The target was a helix-turn-helix type 11 domain-containing protein from the Bacteroidota/Chlorobiota group: MNFIERKKRLDYLLEMIEKGQCISTNQLADKFNCSTRTIERMVNELRNEGINVKYCSTSKKYRITSSK

The starting design was a 77-residue minibinder: SRRERFEALRALLRREARERFERIVDRLSEDAILLLIVLYIDQAVQEAEEQGFSEREVREIERDLRRFFRELLEAAQ

Predicted structure:
Amino acid sequence: MNFIERKKRLDYLLEMIEKGQCISTNQLADKFNCSTRTIERMVNELRNEGINVKYCSTSKKYRITSSK
Amino acid sequence: SRRERFEALRALLRREARERFERIVDRLSEDAILLLIVLYIDQAVQEAEEQGFSEREVREIERDLRRFFRELLEAAQ
Repeated sequence: MNFIERKKRLDYLLEMIEKGQCISTNQLADKFNCSTRTIERMVNELRNEGINVKYCSTSKKYRITSSK
Repeated sequence: SRRERFEALRALLRREARERFERIVDRLSEDAILLLIVLYIDQAVQEAEEQGFSEREVREIERDLRRFFRELLEAAQ
């Protein structure tokens, strides 16, 4: 996937946030055009770099905590 | 004042965003970078809502961060 397509995908995902929608793992997988396993792998990349990514099973979405 | 707290939050969020991006972007795949941006903006919106800012103020913060990250991605091509 090229840079232009990824930028368009970012814009689309950010529009969902602007509408106040929760971003579930399934919605992320659909928008990234990948499997939920791939979303989980991307989350692990973030965790390996020290980003505190948590999954809330009730809301079914990922969340990061503020840096401190 | 309320206006000063709002501007301080906006400045803090932009500084945190720049620091995270600069520290780790070279070690992440492009897809992970996009995911980080999406999650960071969602967290920033929730933080502003928890602090009691209006819907309009929250949308300003979201727009600031969207513009910030879009500019970073354009510069990184």

The site was a largely helical, hydrophobic surface with charged edges. The binder's second helix laid Leu34, Leu35, Leu36, Ile37, Val38, Leu39, Tyr40 and Ile41 against target residues including Leu10, Leu13, Leu14, Ile17, Phe32, Met42, Leu46 and Ile64. Around them, the binder formed salt bridges with target Arg6, Lys7, Arg9, Asp11, Glu18, Glu49 and Lys61.

Every structure and every effect on binding described here came from computation, not experiment. Each variant was made by replacing binder residues in the best design so far.

## Variant 1: positions 59 and 66

For p.Arg59Tyr/p.Arg66Leu, predicted binding was greatly weakened relative to the starting design. In the binder's third helix, Arg59 had hydrogen-bonded to the backbone of target Glu18, while Arg66 had formed a salt bridge with that glutamate and rested against target Leu14. The variant could not be placed reliably, perhaps because neither replacement offered Glu18 a positive charge.

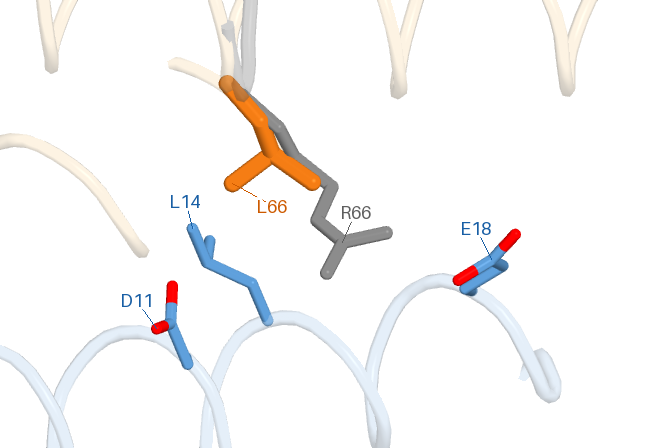
Close-up of p.Arg66Leu laid onto the earlier pose, with the old side chain gray, the new one orange, and target Asp11, Leu14 and Glu18 blue. The close-ups each come from a single predicted structure, whose polar contacts are dashed; the text follows the consensus of the predictions, so the two can differ.

## Variant 2: positions 16 and 30

After p.Glu16Asp/p.Glu30Gln, the binder showed a large loss in predicted affinity. Its first-helix Glu16 had hydrogen-bonded to the backbone of target Ser67, and its second-helix Glu30 had paired with target Arg6. No dependable complex emerged. Shortening one side chain and neutralizing the other could each have cost a polar contact.

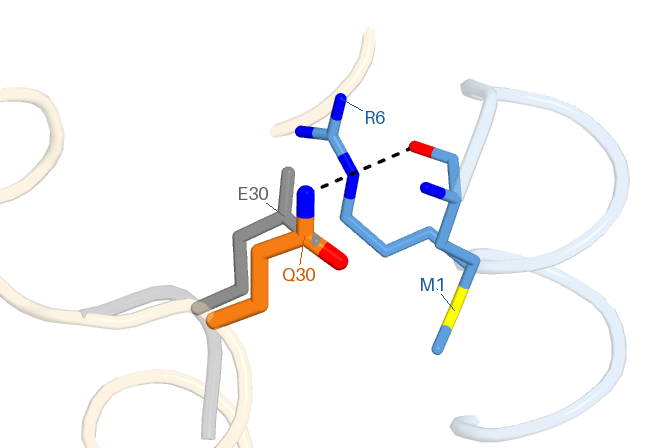
The p.Glu30Gln replacement beside target Met1 and Arg6.

## Variant 3: positions 31 and 39

Applying p.Asp31Ser/p.Leu39Gly yielded a far looser predicted binder. On the binder's second helix, Asp31 had formed a salt bridge with target Arg9, and Leu39 had lain against target Tyr62 and Ile64. The new arrangement was uncertain, but serine lacks the charge, and glycine both removes hydrophobic bulk and tends to destabilize helices.

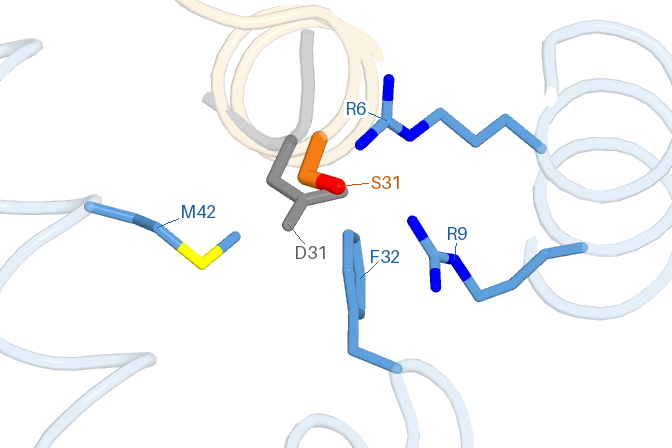
The p.Asp31Ser replacement on the earlier pose, with target Arg6, Arg9, Phe32 and Met42.

## Variant 4: positions 38 and 42

For p.Val38Ile/p.Asp42Gln, the computed binding verdict was favorable. In the second helix, binder Ile38 kept valine's contacts with target Leu13 and Ile17 and also reached Phe32. Binder Gln42 gave up aspartate's salt bridge to target Lys61 and only grazed that residue and its surroundings. Isoleucine's extra carbon may have filled the hydrophobic surface better, although neither replacement was tested alone. Both were carried forward.

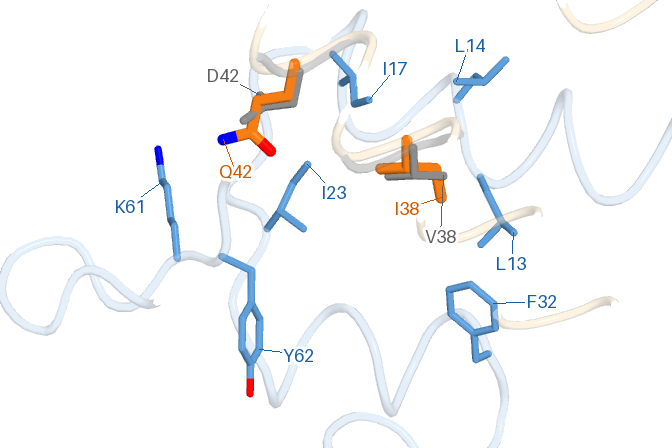
The p.Val38Ile/p.Asp42Gln pair among target Leu13, Ile17, Ile23, Phe32, Lys61 and Tyr62.

## Variant 5: position 35

The binder carrying p.Leu35Asn fell far short of the best design so far in predicted binding. Its Leu35, in the second helix, had nestled among target Leu28, Met42 and Leu46. No trustworthy pose resulted, probably because a polar amide is costly to bury among side chains that cannot satisfy its hydrogen bonds.

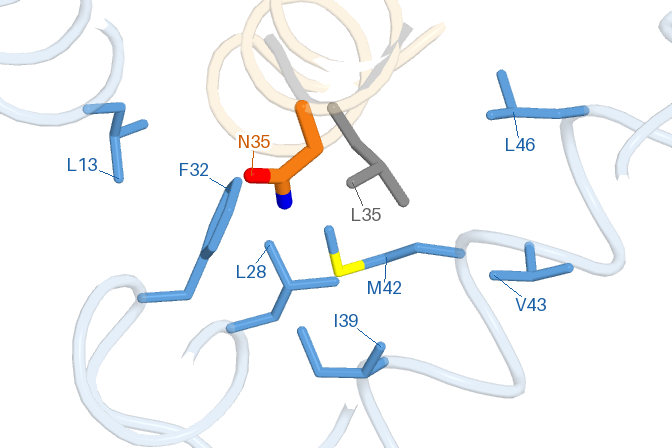
The p.Leu35Asn replacement on the earlier pose, amid target Leu28, Phe32, Met42 and Leu46.

## Variant 6: positions 66 and 77

With p.Arg66Ile/p.Gln77Arg, predicted binding was weakened. Binder Arg66 had engaged target Leu14 and Glu18, and the binder's terminal Gln77 had touched target Phe3. Isoleucine could not preserve the salt bridge to Glu18, but the new contacts were unresolved and either replacement might have contributed.

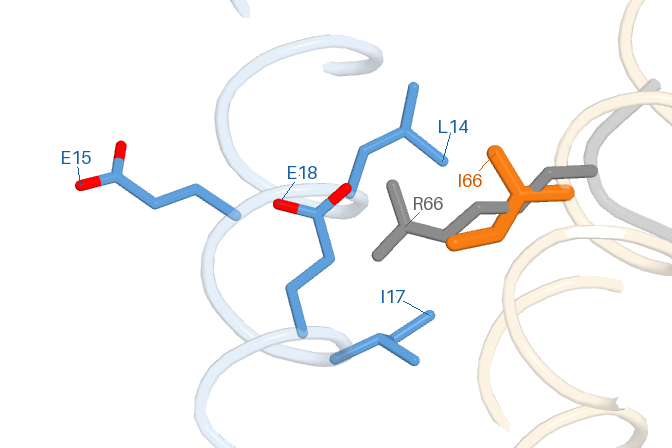
The p.Arg66Ile replacement near target Leu14, Glu15, Ile17 and Glu18.

## Variant 7: positions 29 and 39

After p.Ser29Asn/p.Leu39Val, modelled affinity dropped sharply. Binder Ser29, in the loop before the second helix, had hydrogen-bonded to target Glu45 through both backbone and side chain. The variant had no convincing placement. Asparagine may have disturbed that geometry, or the shorter valine may have failed to reach leucine's partners, target Tyr62 and Ile64.

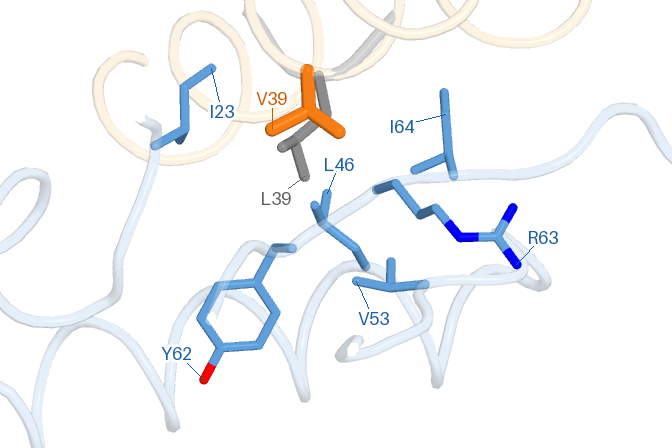
The p.Leu39Val replacement on the earlier pose, with target Leu46, Tyr62 and Ile64.

## Variant 8: positions 16 and 32

The predicted binding verdict on p.Glu16Phe/p.Ala32Glu was strongly unfavorable. Binder Glu16 had by then only brushed target Ser66, whereas binder Ala32, in the second helix, had sat against target Glu45. A larger, negative side chain beside that glutamate could have caused crowding and repulsion, though no reliable structure was available to support this.

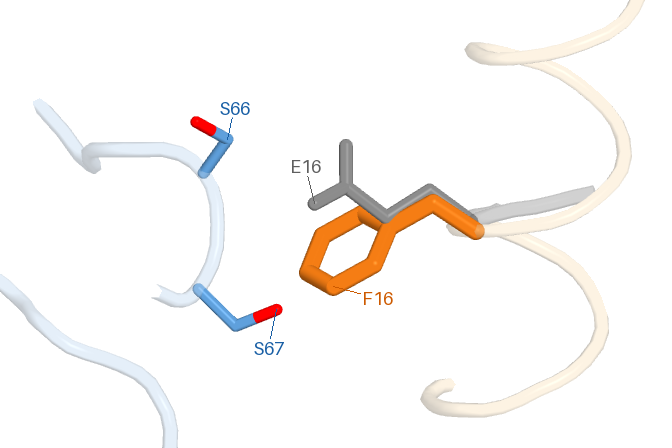
The p.Glu16Phe replacement on the earlier pose, beside target Ser66 and Ser67.

## Variant 9: positions 41 and 43

Introducing p.Ile41Leu/p.Gln43Val gave a binder predicted to hold the target much more loosely. Its second-helix Ile41 had contacted target Leu14 and Ile17, and its Gln43 had contacted target Ile64. The variant's position was uncertain. Both replacements offered hydrophobic side chains to hydrophobic partners, so the old contacts did not explain the loss.

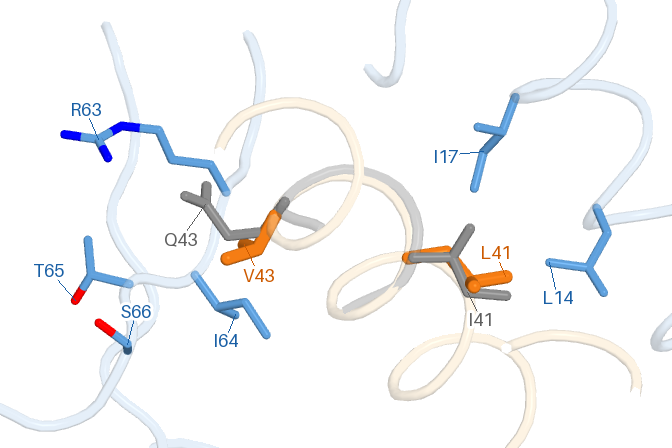
The p.Ile41Leu/p.Gln43Val pair on the earlier pose, with target Leu14, Ile17, Arg63 and Ile64.

## Variant 10: positions 40 and 66

The design bearing p.Tyr40Phe/p.Arg66Ile underperformed the best design so far in computed binding. Binder Phe40 retained tyrosine's contact with target Ile64. Binder Ile66 touched target Leu14 and Glu18 but made no salt bridge, and binder Ile38 lost target Phe32. All the variants that removed Arg66 fared worse, suggesting that its charge mattered, although each included a second replacement.

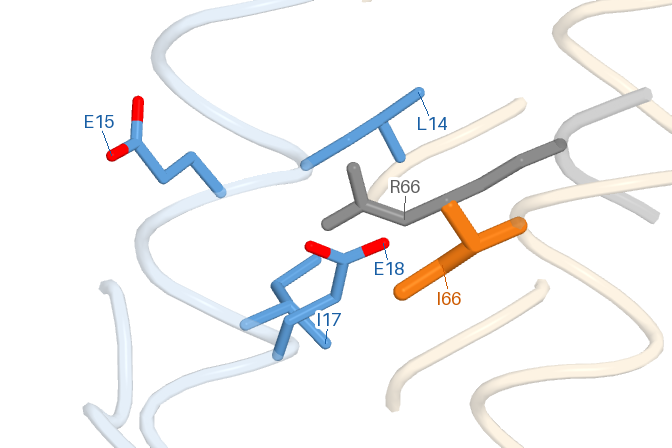
The p.Arg66Ile replacement with target Leu14, Glu15, Ile17 and Glu18.

## Variant 11: position 27

For p.Arg27His, the prediction was greatly weakened binding. Arg27, in the loop after the binder's first helix, had lain against target Glu49 and formed a salt bridge with it. Histidine is shorter and mostly uncharged at neutral pH, so loss of that pairing plausibly explained why no well-defined complex was found.

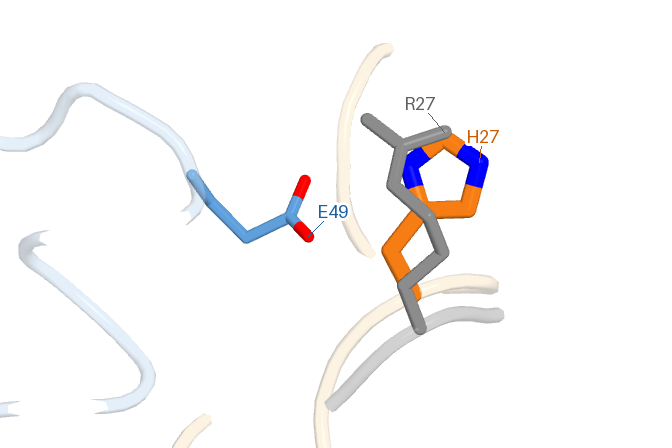
The p.Arg27His replacement beside target Glu49.

## Variant 12: position 38

After p.Ile38Thr, the binder showed a steep loss in expected affinity and could not be positioned with confidence. Its Ile38 had contacted target Leu13, Ile17 and Phe32. Threonine resembles the original valine in shape but has a hydroxyl in place of a methyl, so polarity was a likelier problem than size alone.

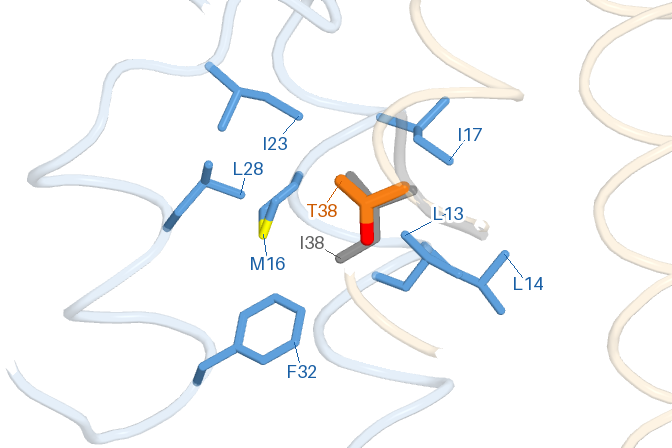
The p.Ile38Thr replacement among target Leu13, Leu14, Ile17 and Phe32.

## Variant 13: position 43

Applied to the best design so far, p.Gln43Ser yielded a tighter predicted binder. Binder Ser43 kept glutamine's contact with target Ile64 and added a hydrogen bond to its backbone. Farther along the second helix, binder Glu47 and Glu50 gained salt bridges with target Arg63. The small hydroxyl-bearing side chain may have let the helix settle against this target strand. The replacement was carried forward.

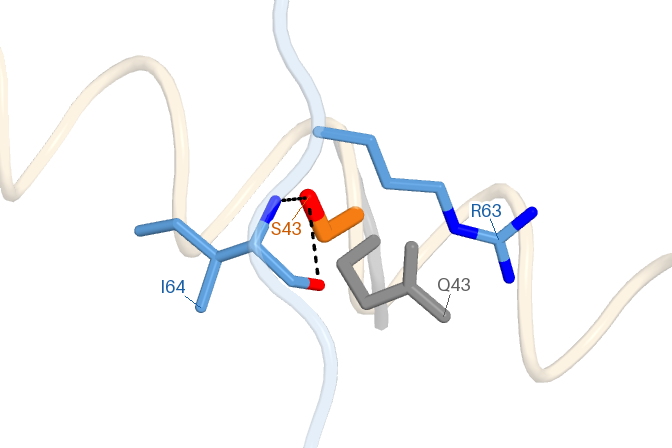
The p.Gln43Ser replacement beside target Arg63 and Ile64.

## Variant 14: positions 35 and 42

For p.Leu35Phe/p.Gln42Asp, the modelled binding verdict was strongly unfavorable. Binder Leu35 had been enclosed by target Leu28, Phe32, Met42, Val43 and Leu46. Binder Gln42 had by then settled against target Ile23 and hydrogen-bonded to the backbone of target Tyr62. With no dependable pose, crowding by the phenyl ring and loss of glutamine's contacts both remained possible causes.

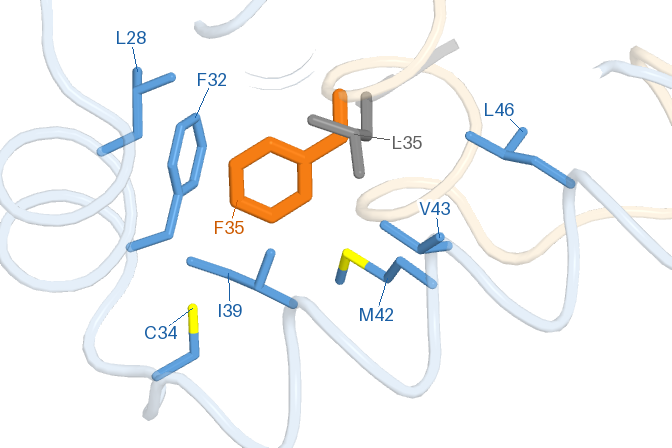
The p.Leu35Phe replacement amid target Leu28, Phe32, Met42, Val43 and Leu46.

## Variant 15: positions 24 and 62

The binder carrying p.Ile24Tyr/p.Glu62Gly trailed the best design so far in predicted binding. Its first-helix Tyr24 kept isoleucine's partners, target Glu49 and Ile51. Its third-helix Gly62 removed a negative charge near target Glu18 but made no lasting contact. Packing against target Leu10 and Leu46 also thinned, and binder Glu47 lost its bridge to target Arg63. These losses may have outweighed any relief from repulsion.

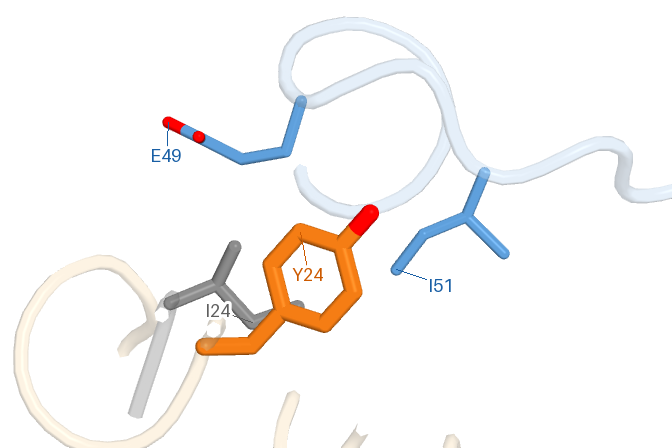
The p.Ile24Tyr replacement beside target Glu49 and Ile51.

## Variant 16: position 20

With p.Arg20Tyr, computed binding was greatly weakened. Binder Arg20, in the first helix, had touched target Ile51 and Thr65 at the start but had no stable partner in the best design so far. The tyrosine variant gave no reliable complex, and the contacts offered no explanation.

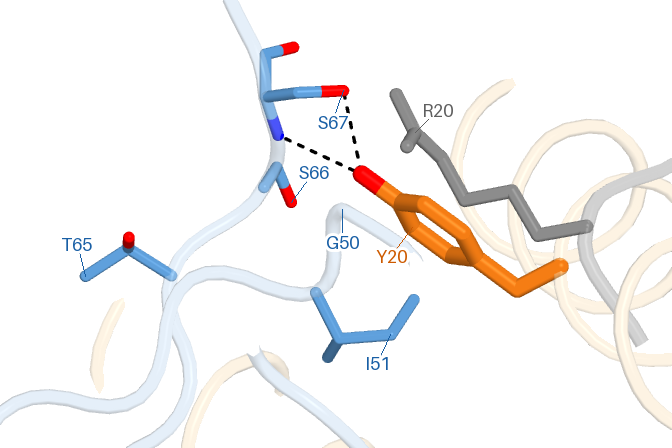
The p.Arg20Tyr replacement near target Gly50, Ile51 and Thr65.

## Variant 17: position 36

After p.Leu36Ile, the binder showed a loss in predicted affinity. Its Ile36 met the same target residues as leucine, Leu46 and Ile51. However, binder Ile24 lost target Ile51, and binder Ser29 lost its hydrogen bonds to target Glu45. Moving the side-chain branch closer to the backbone may have shifted the second helix enough to disturb neighboring contacts.

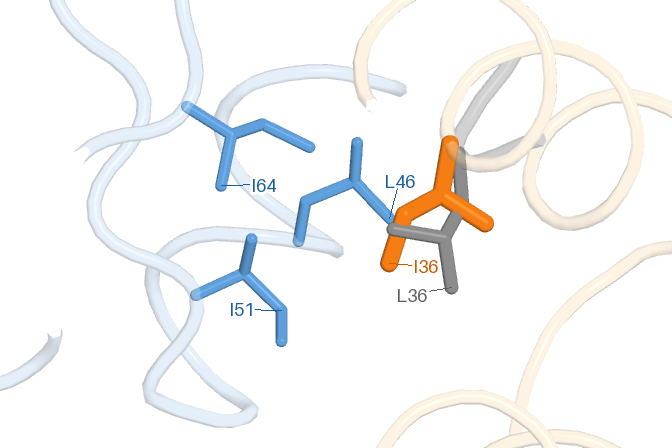
The p.Leu36Ile replacement with target Leu46, Ile51 and Ile64.

## Variant 18: positions 35 and 43

Applying p.Leu35Met/p.Ser43Asp yielded a far looser binder in the prediction, with no settled placement. Flexible methionine may have fitted poorly in leucine's pocket around target Met42 and Leu46. Aspartate, unlike serine, normally cannot donate a side-chain hydrogen bond, which may have broken the link to the backbone of target Ile64.

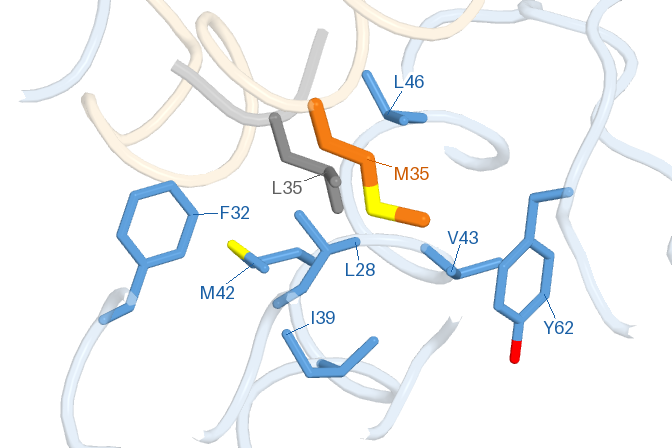
The p.Leu35Met replacement amid target Leu28, Phe32, Met42 and Leu46.

## Variant 19: positions 20 and 46

For p.Arg20Tyr/p.Gln46Glu, the predicted binding verdict was strongly favorable. In the second helix, binder Gln46 had simply rested against target Arg63, whereas Glu46 formed salt bridges with target Lys61 and Arg63. Binder Tyr20 gained a contact with target Ile51, and binder Arg23 engaged target Glu49 and Gly50, although a few nearby contacts were lost.

Because p.Arg20Tyr alone had fared far worse, adding Glu46 accounted for the reversal, plausibly by complementing the positive target strand. Whether tyrosine helped once glutamate was present remained untested. Both replacements were kept.

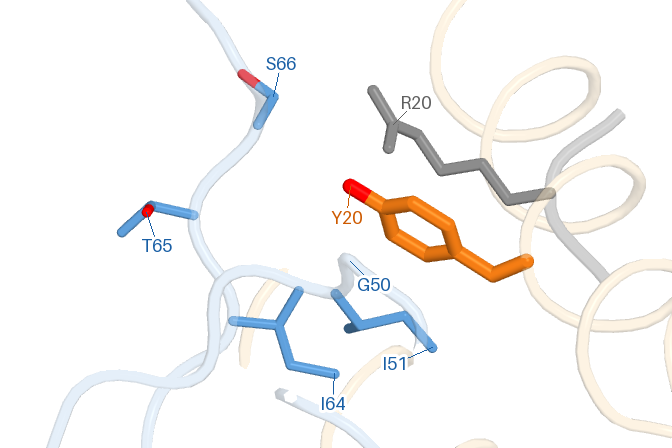
The p.Arg20Tyr replacement with target Gly50, Ile51, Ile64 and Thr65.

## The final design and the target's preferences

The best design overall carried p.Arg20Tyr/p.Val38Ile/p.Asp42Gln/p.Gln43Ser/p.Gln46Glu. Its interface was modelled with confidence, and its predicted binding was far better than at the start.

Final sequence: SRRERFEALRALLRREAREYFERIVDRLSEDAILLLIILYIQSAVEEAEEQGFSEREVREIERDLRRFFRELLEAAQ

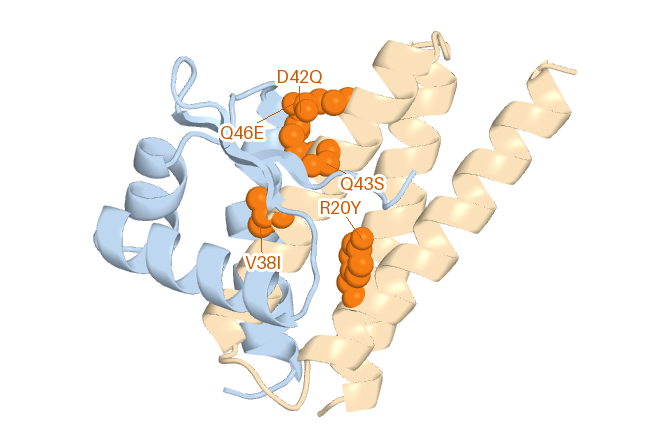
The whole final complex, with the target pale blue, the binder pale orange, and side chains that differ from the start as orange spheres.

The predictions favored a hydrophobic second helix with closely fitted side chains. On the binder, that meant leucine at 35 for the pocket around target Met42, leucine over isoleucine at 36, and isoleucine at 38 near target Leu13, accompanied by Gln42. Binder Leu39, Tyr40 and Ile41 extended this surface, though they were tested only in paired replacements.

Along the target strand from Lys61 to Ile64, the predictions favored a small hydrogen-bonding serine at binder position 43 and glutamate at 46, supported by binder Glu47 and Glu50. Elsewhere they favored keeping complementary charges, most clearly binder Arg27 opposite target Glu49. Paired replacements suggested the same for binder Glu30, Asp31 and Arg66, opposite target Arg6, Arg9 and Glu18 respectively.

The changes to avoid, by these predictions, were polar side chains at binder positions 35 and 38, altered branching at 36 and removal of those flanking charges. With less certainty, the same applied to smaller side chains at 39, other large hydrophobic residues at 35, and acidic residues at 32 or 43.